Mutations in a nanobody designed against a sensor histidine kinase

The target was a sensor histidine kinase from Eubacteriales, or possibly a single domain of it. The site lay across a set of strands bearing several glutamates, together with a loop that offered a phenylalanine and a proline for nonpolar packing.

Target sequence: MQPLYKEAVRLSKLLRFYVEDLLNTGISDGYNMEIEIAPDAENAVLECDARLISRAVNNLVQNSIKHNPQGCEICISLAVSKNQLILAVTDNGTGLSAEKLQELEEKPHYMESTDERLDLRHGLGLLIVGQVAATHNGDFKLSNAFPQGCEATLIFPYILDKQANFADL

Starting nanobody (VHH): QVQLQESGGGLVQAGGSLRLSCAASGFTIRNRSMGWYRQAPGKEREFVAWIWGGGSTLYADSVKGRFTISRDNAKNTVYLQMNSLKPEDTAVYYCARRDPAGGSRALYWGQGTQVTVSS

Backbone model:
Amino acid sequence: MQPLYKEAVRLSKLLRFYVEDLLNTGISDGYNMEIEIAPDAENAVLECDARLISRAVNNLVQNSIKHNPQGCEICISLAVSKNQLILAVTDNGTGLSAEKLQELEEKPHYMESTDERLDLRHGLGLLIVGQVAATHNGDFKLSNAFPQGCEATLIFPYILDKQANFADL
Amino acid sequence: QVQLQESGGGLVQAGGSLRLSCAASGFTIRNRSMGWYRQAPGKEREFVAWIWGGGSTLYADSVKGRFTISRDNAKNTVYLQMNSLKPEDTAVYYCARRDPAGGSRALYWGQGTQVTVSS
């Protein structure tokens, strides 16, 4: 069952459902989960496999929790800019070390092979996110958040005339 | 439209206090991170304080212990309580939020409010 199950998905609904489900099943003490959907992204539609997108988002959330055992604030955001749909997961934790940032800048393919080897239980989560992005003609970027924390961003090509309408979906 | 309106600035003697307000419209501040920046004449805009949706805060070292950021979700307003003011605090103060379309470093902010601290 290949990602041939791409459908028109209203991402705002998908993300709200994910957050509601996570909160209902319980998030560990010390973590706060919030969602921010920009007004122009509210009706945005992506041709995607909803299960794969939800799995990618969950992998990013769990990565924020894993690397911040003391707790942190996590925000899932969705926005539209310059024919791109931008889905980000940010935290206010410790972020990436200077060494890791340099590795990401100097060796674009290093993260793919190194993450796979260094942490098969945990590193596979980020590899899966990159693969989901690629399967959807998108990109995946990891950087430090301002003023503090880590930011993981999924960027998809987006054509404005595909916006959802309540009557159409 | 998204708008941020700062108020509460003015002239104050060193050692005094001011409370800045940032009224947001066009979006709700509930569960969103918000912050304050400032820009002195001839200098770059600099970080002052940040508050996350869950209540965590962060302060620039230069204001830590003197300034307090807070929010009132019912009034859709963010505050900056500034105590023990110094002439070095003289600047235009801007309320800020993230612009989700521009990534974590892109900010949307208002027109600012002038704070002048005399010796």

Every structure and binding outcome here came from computation rather than experiment. Residues are numbered sequentially along each chain, not by an antibody scheme.

In the starting model, the binder's framework residues Tyr37 and Phe47 and its CDR2 residues Trp50, Trp52 and Leu58 gathered around the target's Phe146 and Pro147. CDR2 also hydrogen-bonded to target Glu73, while binder Arg32 and Arg97 formed salt bridges with target Glu36. Each variant was made from the running best and compared with it.

S33Q replaced a CDR1 serine that had no lasting contact with the target. The variant's predicted grip was tighter than before, and it became the running best. The glutamine only grazed target Glu34 and Cys75, while binder Pro100 came to rest against target Ala79. The longer side chain may have helped the binder settle over the strands, though such light contacts left the reason uncertain.

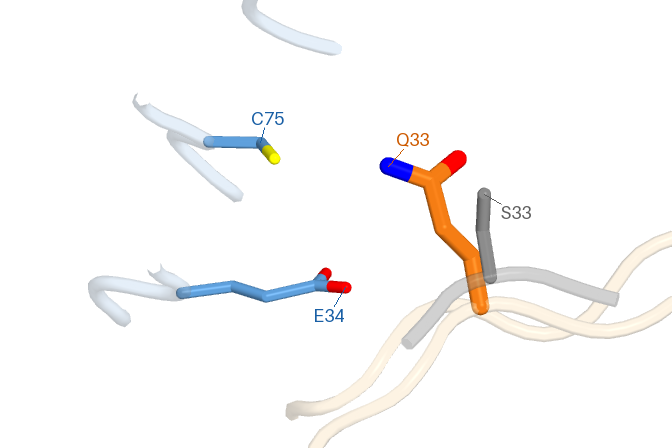
S33Q near target Glu34 and Cys75, with the old side chain in gray, the new one in orange and target residues in blue. Throughout, dashed lines are the polar contacts of just the one model drawn; only those that persist from model to model count as bonds in the text.

G103R/S104K changed neighboring CDR3 residues. Gly103 had brushed target Glu151, and Ser104 had lain against target Ala145 and Phe146, hydrogen-bonding to the Phe146 backbone and, through its own backbone, to Glu151. The target was predicted to find this binder a far looser partner, and the pair was dropped. Arg103 only skimmed target Ser81 and Ile155, and Lys104 held no steady contact. Binder Arg98 gained a salt bridge to target Glu36, but binder Pro100 left target Ala79. The long side chains probably did not fit where the small ones had brought the loop close.

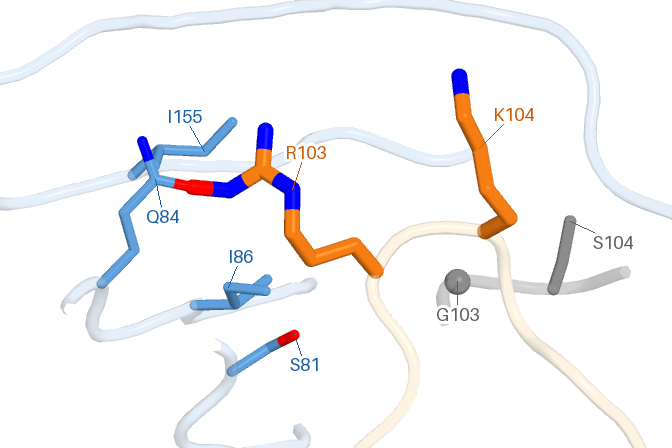
G103R/S104K with target Ser81, Gln84, Ile86 and Ile155, the old binder superimposed on the new pose.

R32K exchanged a CDR1 arginine that had hydrogen-bonded to the backbone of target Ile35 and leaned on target Glu36. Computed affinity declined, so arginine stayed. Lysine kept the Glu36 contact but lost the hydrogen bond. Since both residues are positive, the reach and hydrogen-bonding geometry of the guanidinium group seemed to matter beyond charge alone.

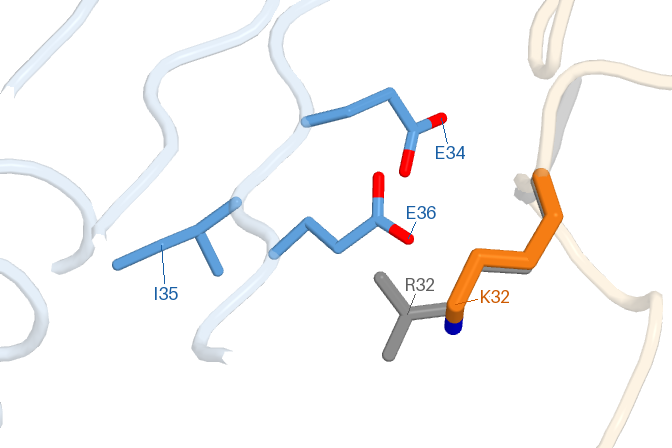
R32K beside target Glu34, Ile35 and Glu36.

P100H/S104Y altered CDR3 where Pro100 had rested on target Glu36 and Ala79, and where Ser104 had engaged target Ala145, Phe146 and Glu151. The binder bearing it was predicted to stick far worse than the running best and was set aside. His100 hydrogen-bonded to Glu36 but no longer met Ala79, and Tyr104 lay against Glu151 without the serine's hydrogen bonds. The backbone of binder Gly53 gained a bond to target Glu34, while binder Arg97 lost its salt bridge to Glu36. The larger rings may have displaced CDR3, but their separate effects could not be told apart.

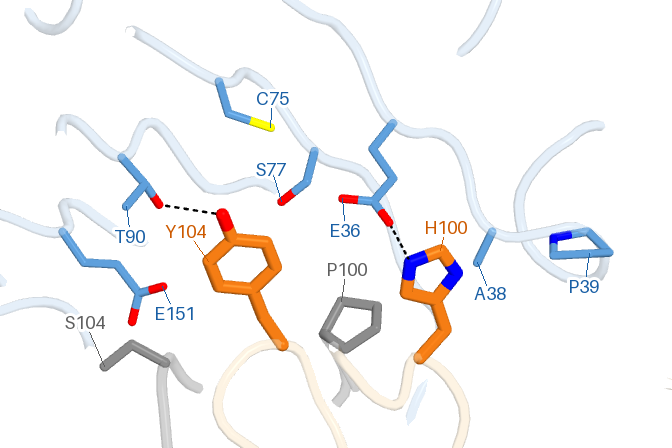
P100H/S104Y with target residues including Glu36, Thr90 and Glu151, the old binder superimposed on the new pose.

R30S/D99N removed charges from CDR1 and CDR3, at positions that made no steady contact with the target. The modelled grip tightened, and both mutations were carried forward. Neither Ser30 nor Asn99 engaged the target, so the contacts did not explain the gain. An effect on loop shape or longer-range electrostatics was possible, from either mutation or both.

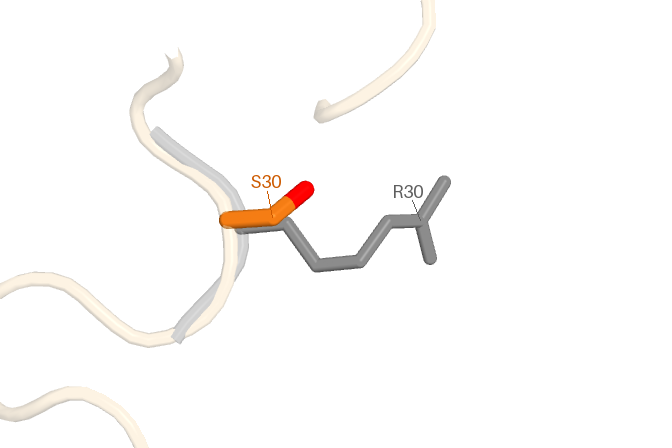
R30S, with no target residue near enough to be drawn.

N31Y replaced a CDR1 asparagine that had hydrogen-bonded to target Asn32 and to the backbone of target Met33. With this mutation the binder was expected to be a looser partner, and it was not kept. Tyrosine lost those bonds and only brushed target Glu34. Its ring probably could not place a polar group where the short amide had sat.

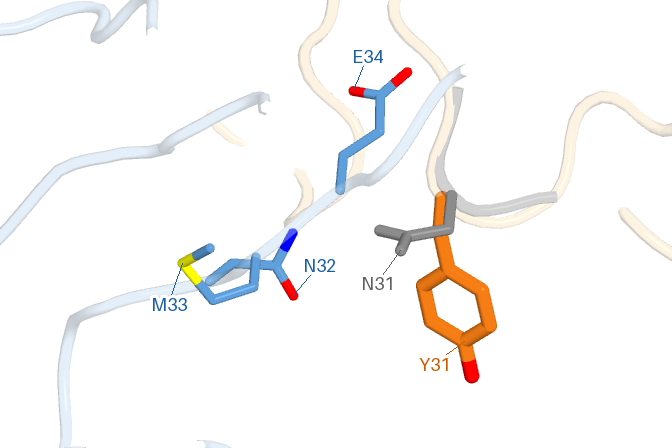
N31Y beside target Asn32, Met33 and Glu34.

N31G removed the side chain of the same asparagine, the partner of target Asn32 and Met33. Predicted affinity declined, and Asn31 was retained. Glycine made only a glancing contact with target Glu34, and binder Arg32 stopped resting on target Glu36. With a larger and a smaller residue both falling short, the missing amide hydrogen bonds were a likelier cause than size.

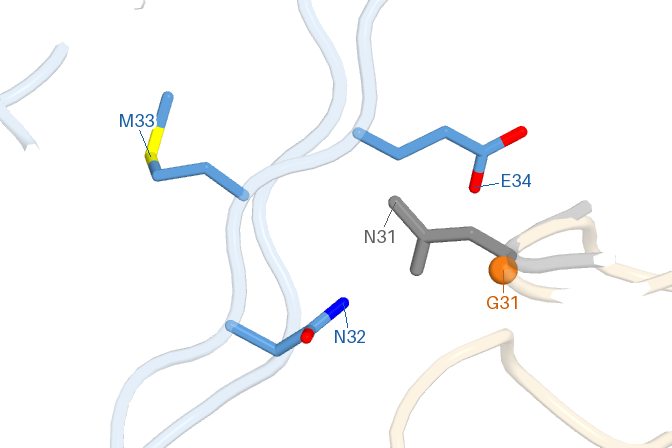
N31G beside target Asn32, Met33 and Glu34.

L58K/A106S changed a CDR2 leucine that had lain against target Pro147 and a CDR3 alanine with no stable contact. This binder stuck better in the prediction and became the running best. Lys58 kept the Pro147 contact and both touched and hydrogen-bonded to target Gln148, while Ser106 stayed out of the interface. Lysine can pack with its carbon chain and donate a hydrogen bond at its tip, which plausibly suited this spot, although neither mutation was tested alone.

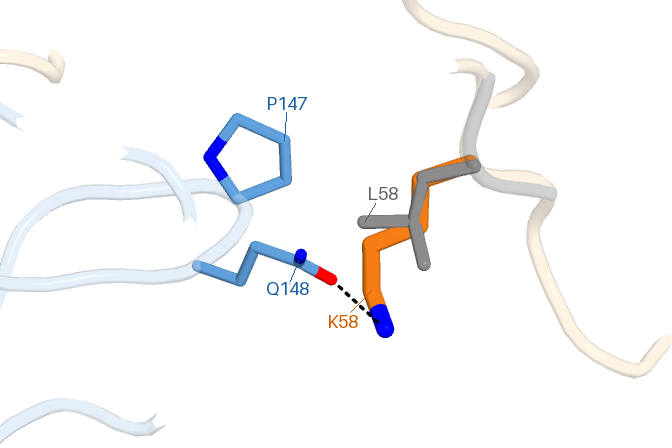
L58K beside target Pro147 and Gln148.

R97I replaced the CDR3 arginine that had formed a salt bridge with target Glu36. The variant's computed grip was looser than before, and it was dropped. Isoleucine made no lasting contact. Binder Arg32 and Arg98 formed salt bridges to Glu36 instead, and the backbone of binder Gly53 bonded to target Glu73, but CDR1 lost its hydrogen bonds to target Asn32, Met33 and Ile35. Arg97 may therefore have helped by satisfying Glu36 and leaving CDR1 free to lie along the strand.

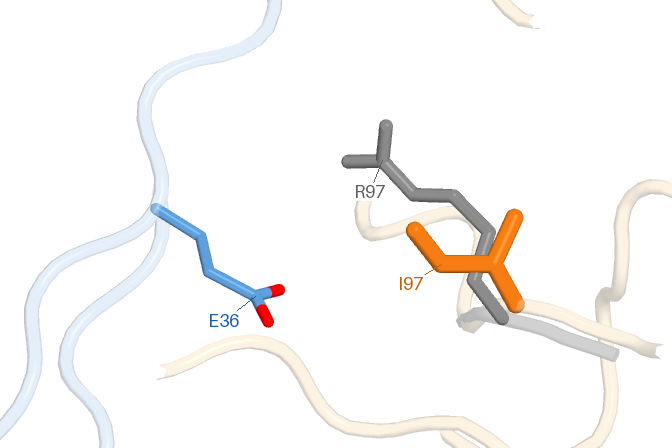
R97I beside target Glu36.

S56R/R97I combined that replacement of the Glu36 partner with a change at CDR2 Ser56, which had touched target Glu73 and hydrogen-bonded to it through side chain and backbone. The target was predicted to find this a looser partner than the running best, so neither mutation was kept. Arg56 retained the backbone bond, formed a salt bridge with Glu73, and reached target Cys72 and the backbone of target Gly30. Ile97 again sat idle, binder Arg32 paired with Glu36, and the same CDR1 hydrogen bonds disappeared. The added CDR2 contacts apparently did not make up for losing Arg97.

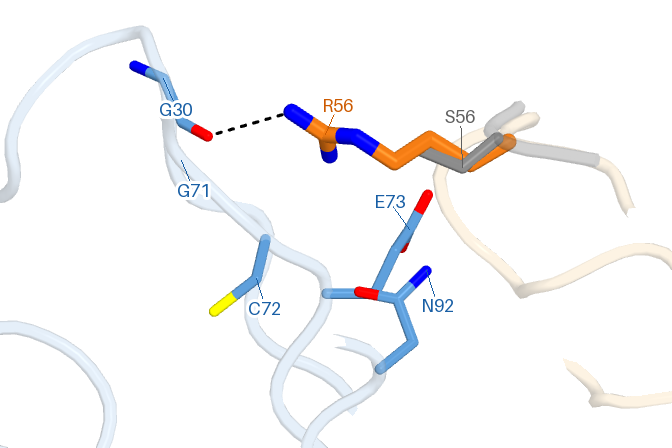
S56R with target Gly30, Gly71, Cys72, Glu73 and Asn92.

K58L/A101S restored leucine where Lys58 had engaged target Pro147 and Gln148, and changed a CDR3 alanine that had skimmed target Ala79, Val80, Ser81 and Ile86. Modelled affinity declined, and the running best stood. Leu58 still lay against Pro147 and Gln148 but could not make the hydrogen bond. Ser101 kept the alanine's light contacts, while binder Pro100 left Ala79. The result was consistent with a useful Gln148 bond, though a serine beside a largely nonpolar patch could also have contributed.

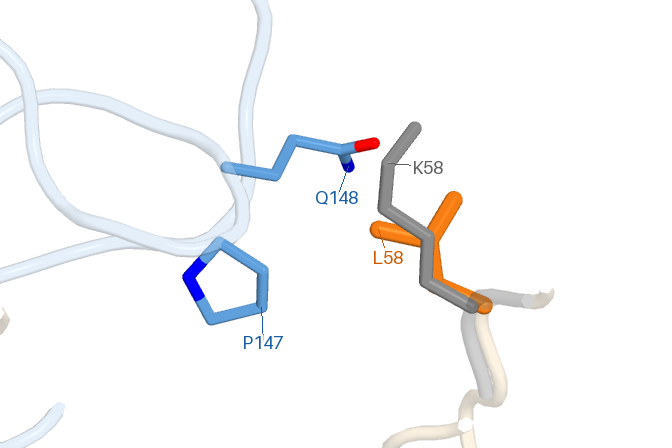
K58L beside target Pro147 and Gln148.

N31V/W52N changed CDR1 Asn31, which had bonded to target Asn32 and Met33 and rested on Glu34, and CDR2 Trp52, which had spanned target Glu73, Asn92, Pro147 and Gln148. The binder bearing it was expected to stick far worse than the running best and was discarded. It could not be placed reliably on the target, so no new contacts could be read. Valine lacks the amide and asparagine lacks the broad ring, and either loss might have mattered.

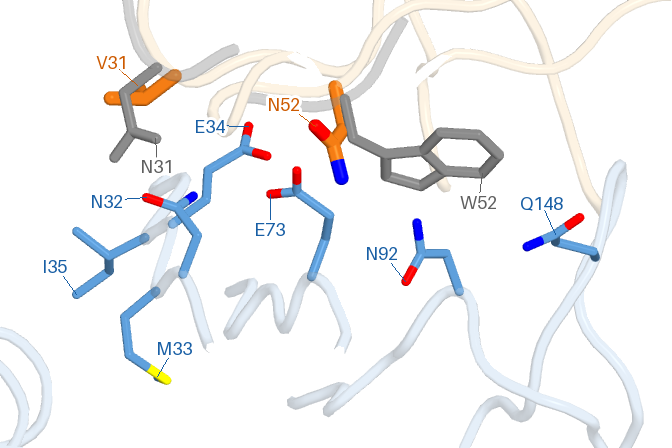
N31V/W52N superimposed on the earlier design's pose, with target residues including Asn32, Met33, Glu73, Asn92 and Gln148.

W52N alone replaced the tryptophan lying against target Glu73, Asn92, Pro147 and Gln148. The predicted grip was far looser, and Trp52 stayed. Again no dependable binding arrangement emerged, so this mutation was sufficient for a large loss even with binder Asn31 intact. The indole probably bridged the target's strands and loops with a surface that a small polar residue could not supply.

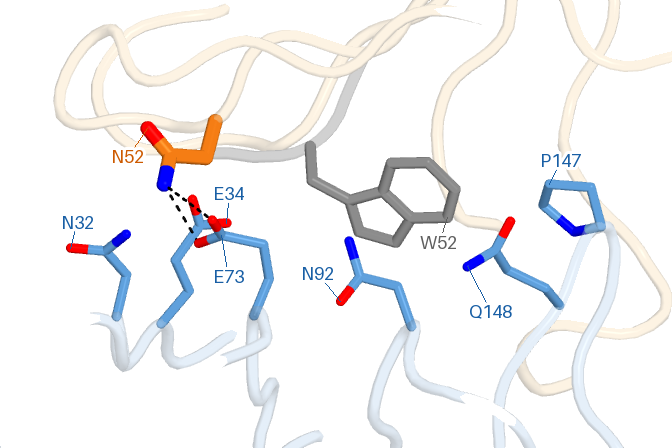
W52N with target residues including Glu73, Asn92, Pro147 and Gln148.

G53Y/R98N changed a CDR2 glycine that had grazed target Asn32, Glu34 and Glu73, and a CDR3 arginine that had hydrogen-bonded to target Thr90 and formed a salt bridge with target Glu151. The model made this binder a far looser partner, and it was dropped. Tyr53 lay against target Glu34, Glu73 and Cys75 and bonded to the backbone of Ile74 and Cys75, while Asn98 scarcely reached target Glu36. Binder Arg32 paired with Glu36, and CDR1 lost its bonds to target Asn32, Met33 and Ile35. The missing arginine, crowding by the tyrosine, or both may have outweighed the new contacts.

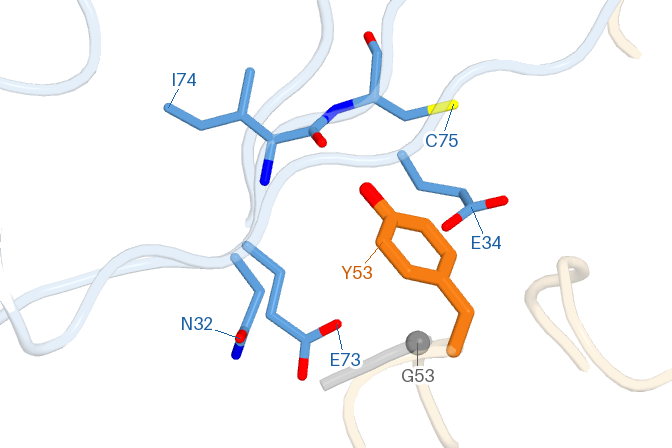
G53Y with target Asn32, Glu34, Glu73, Ile74 and Cys75.

R98Y/S104Y put tyrosines into CDR3 where Arg98 had held target Thr90 and Glu151, and Ser104 had held target Ala145 and Phe146. Predicted affinity declined, and the pair was not carried forward. Tyr98 hydrogen-bonded to Glu151 in place of the salt bridge, and Tyr104 touched Thr90, Ala145 and Phe146 without bonding to the Phe146 backbone. Binder Asn31 lost its hydrogen bonds, and binder Arg105 came away from Phe146. Aromatic bulk seemed a poor exchange for these specific polar contacts.

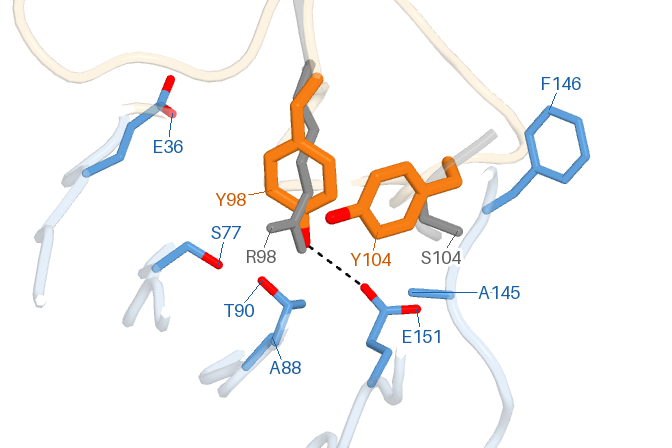
R98Y/S104Y with target residues including Thr90, Ala145, Phe146 and Glu151.

W52Q/P100Y replaced the tryptophan that had covered target Glu73, Asn92, Pro147 and Gln148, and the proline that had rested on target Glu36 and Ala79. This binder was predicted to stick far worse than the running best and was set aside. Its position on the target was too uncertain to assign contacts. The result resembled those of the other variants lacking Trp52, which made the missing indole a likely cause, although the share of P100Y remained unknown.

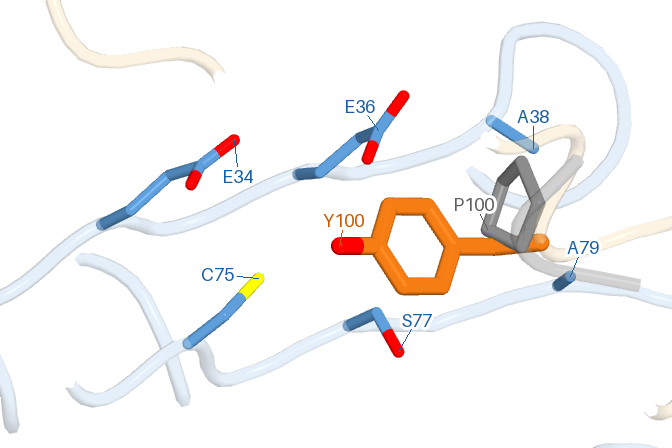
P100Y superimposed on the earlier design's pose, with target residues including Glu36, Ser77 and Ala79.

The best design overall carried R30S/S33Q/L58K/D99N/A106S. It was predicted to bind far better than the starting nanobody, and its interface was modelled with confidence.

Final sequence: QVQLQESGGGLVQAGGSLRLSCAASGFTISNRQMGWYRQAPGKEREFVAWIWGGGSTKYADSVKGRFTISRDNAKNTVYLQMNSLKPEDTAVYYCARRNPAGGSRSLYWGQGTQVTVSS

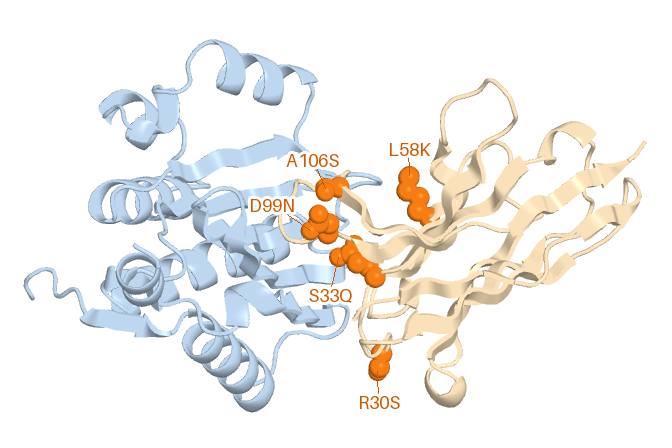
The whole final complex, with the target in pale blue, the binder in pale orange and the side chains that differ from the start as orange spheres.

Taken together, the predictions favored a binder that met the target's Phe146 and Pro147 with aromatic side chains. Binder Trp52 had the clearest support, while Tyr37, Phe47 and Trp50 lined the same loop but were never varied. At binder position 58 the better designs had lysine, able both to pack and to hydrogen-bond with target Gln148.

Along the acidic strands, the predictions favored well-placed arginines and short polar residues. Binder Arg32 paired with target Glu34 and bonded to the Ile35 backbone, Arg97 paired with target Glu36, and Arg98 held target Glu151 and Thr90. The amide of binder Asn31 suited target Asn32 and Met33, and binder Gly54, Gly55 and Ser56 hydrogen-bonded to target Glu73. Compact residues were preferred at binder positions 100 and 104, though that evidence came only from paired mutations.

The changes to avoid, by these predictions, were shrinking Trp52, replacing Asn31 or those arginines, and adding bulk where CDR3 ran close to the target. New contacts did not compensate when established hydrogen bonds were lost. The predicted gains came from variants that changed the margins of the interface and preserved its central contacts.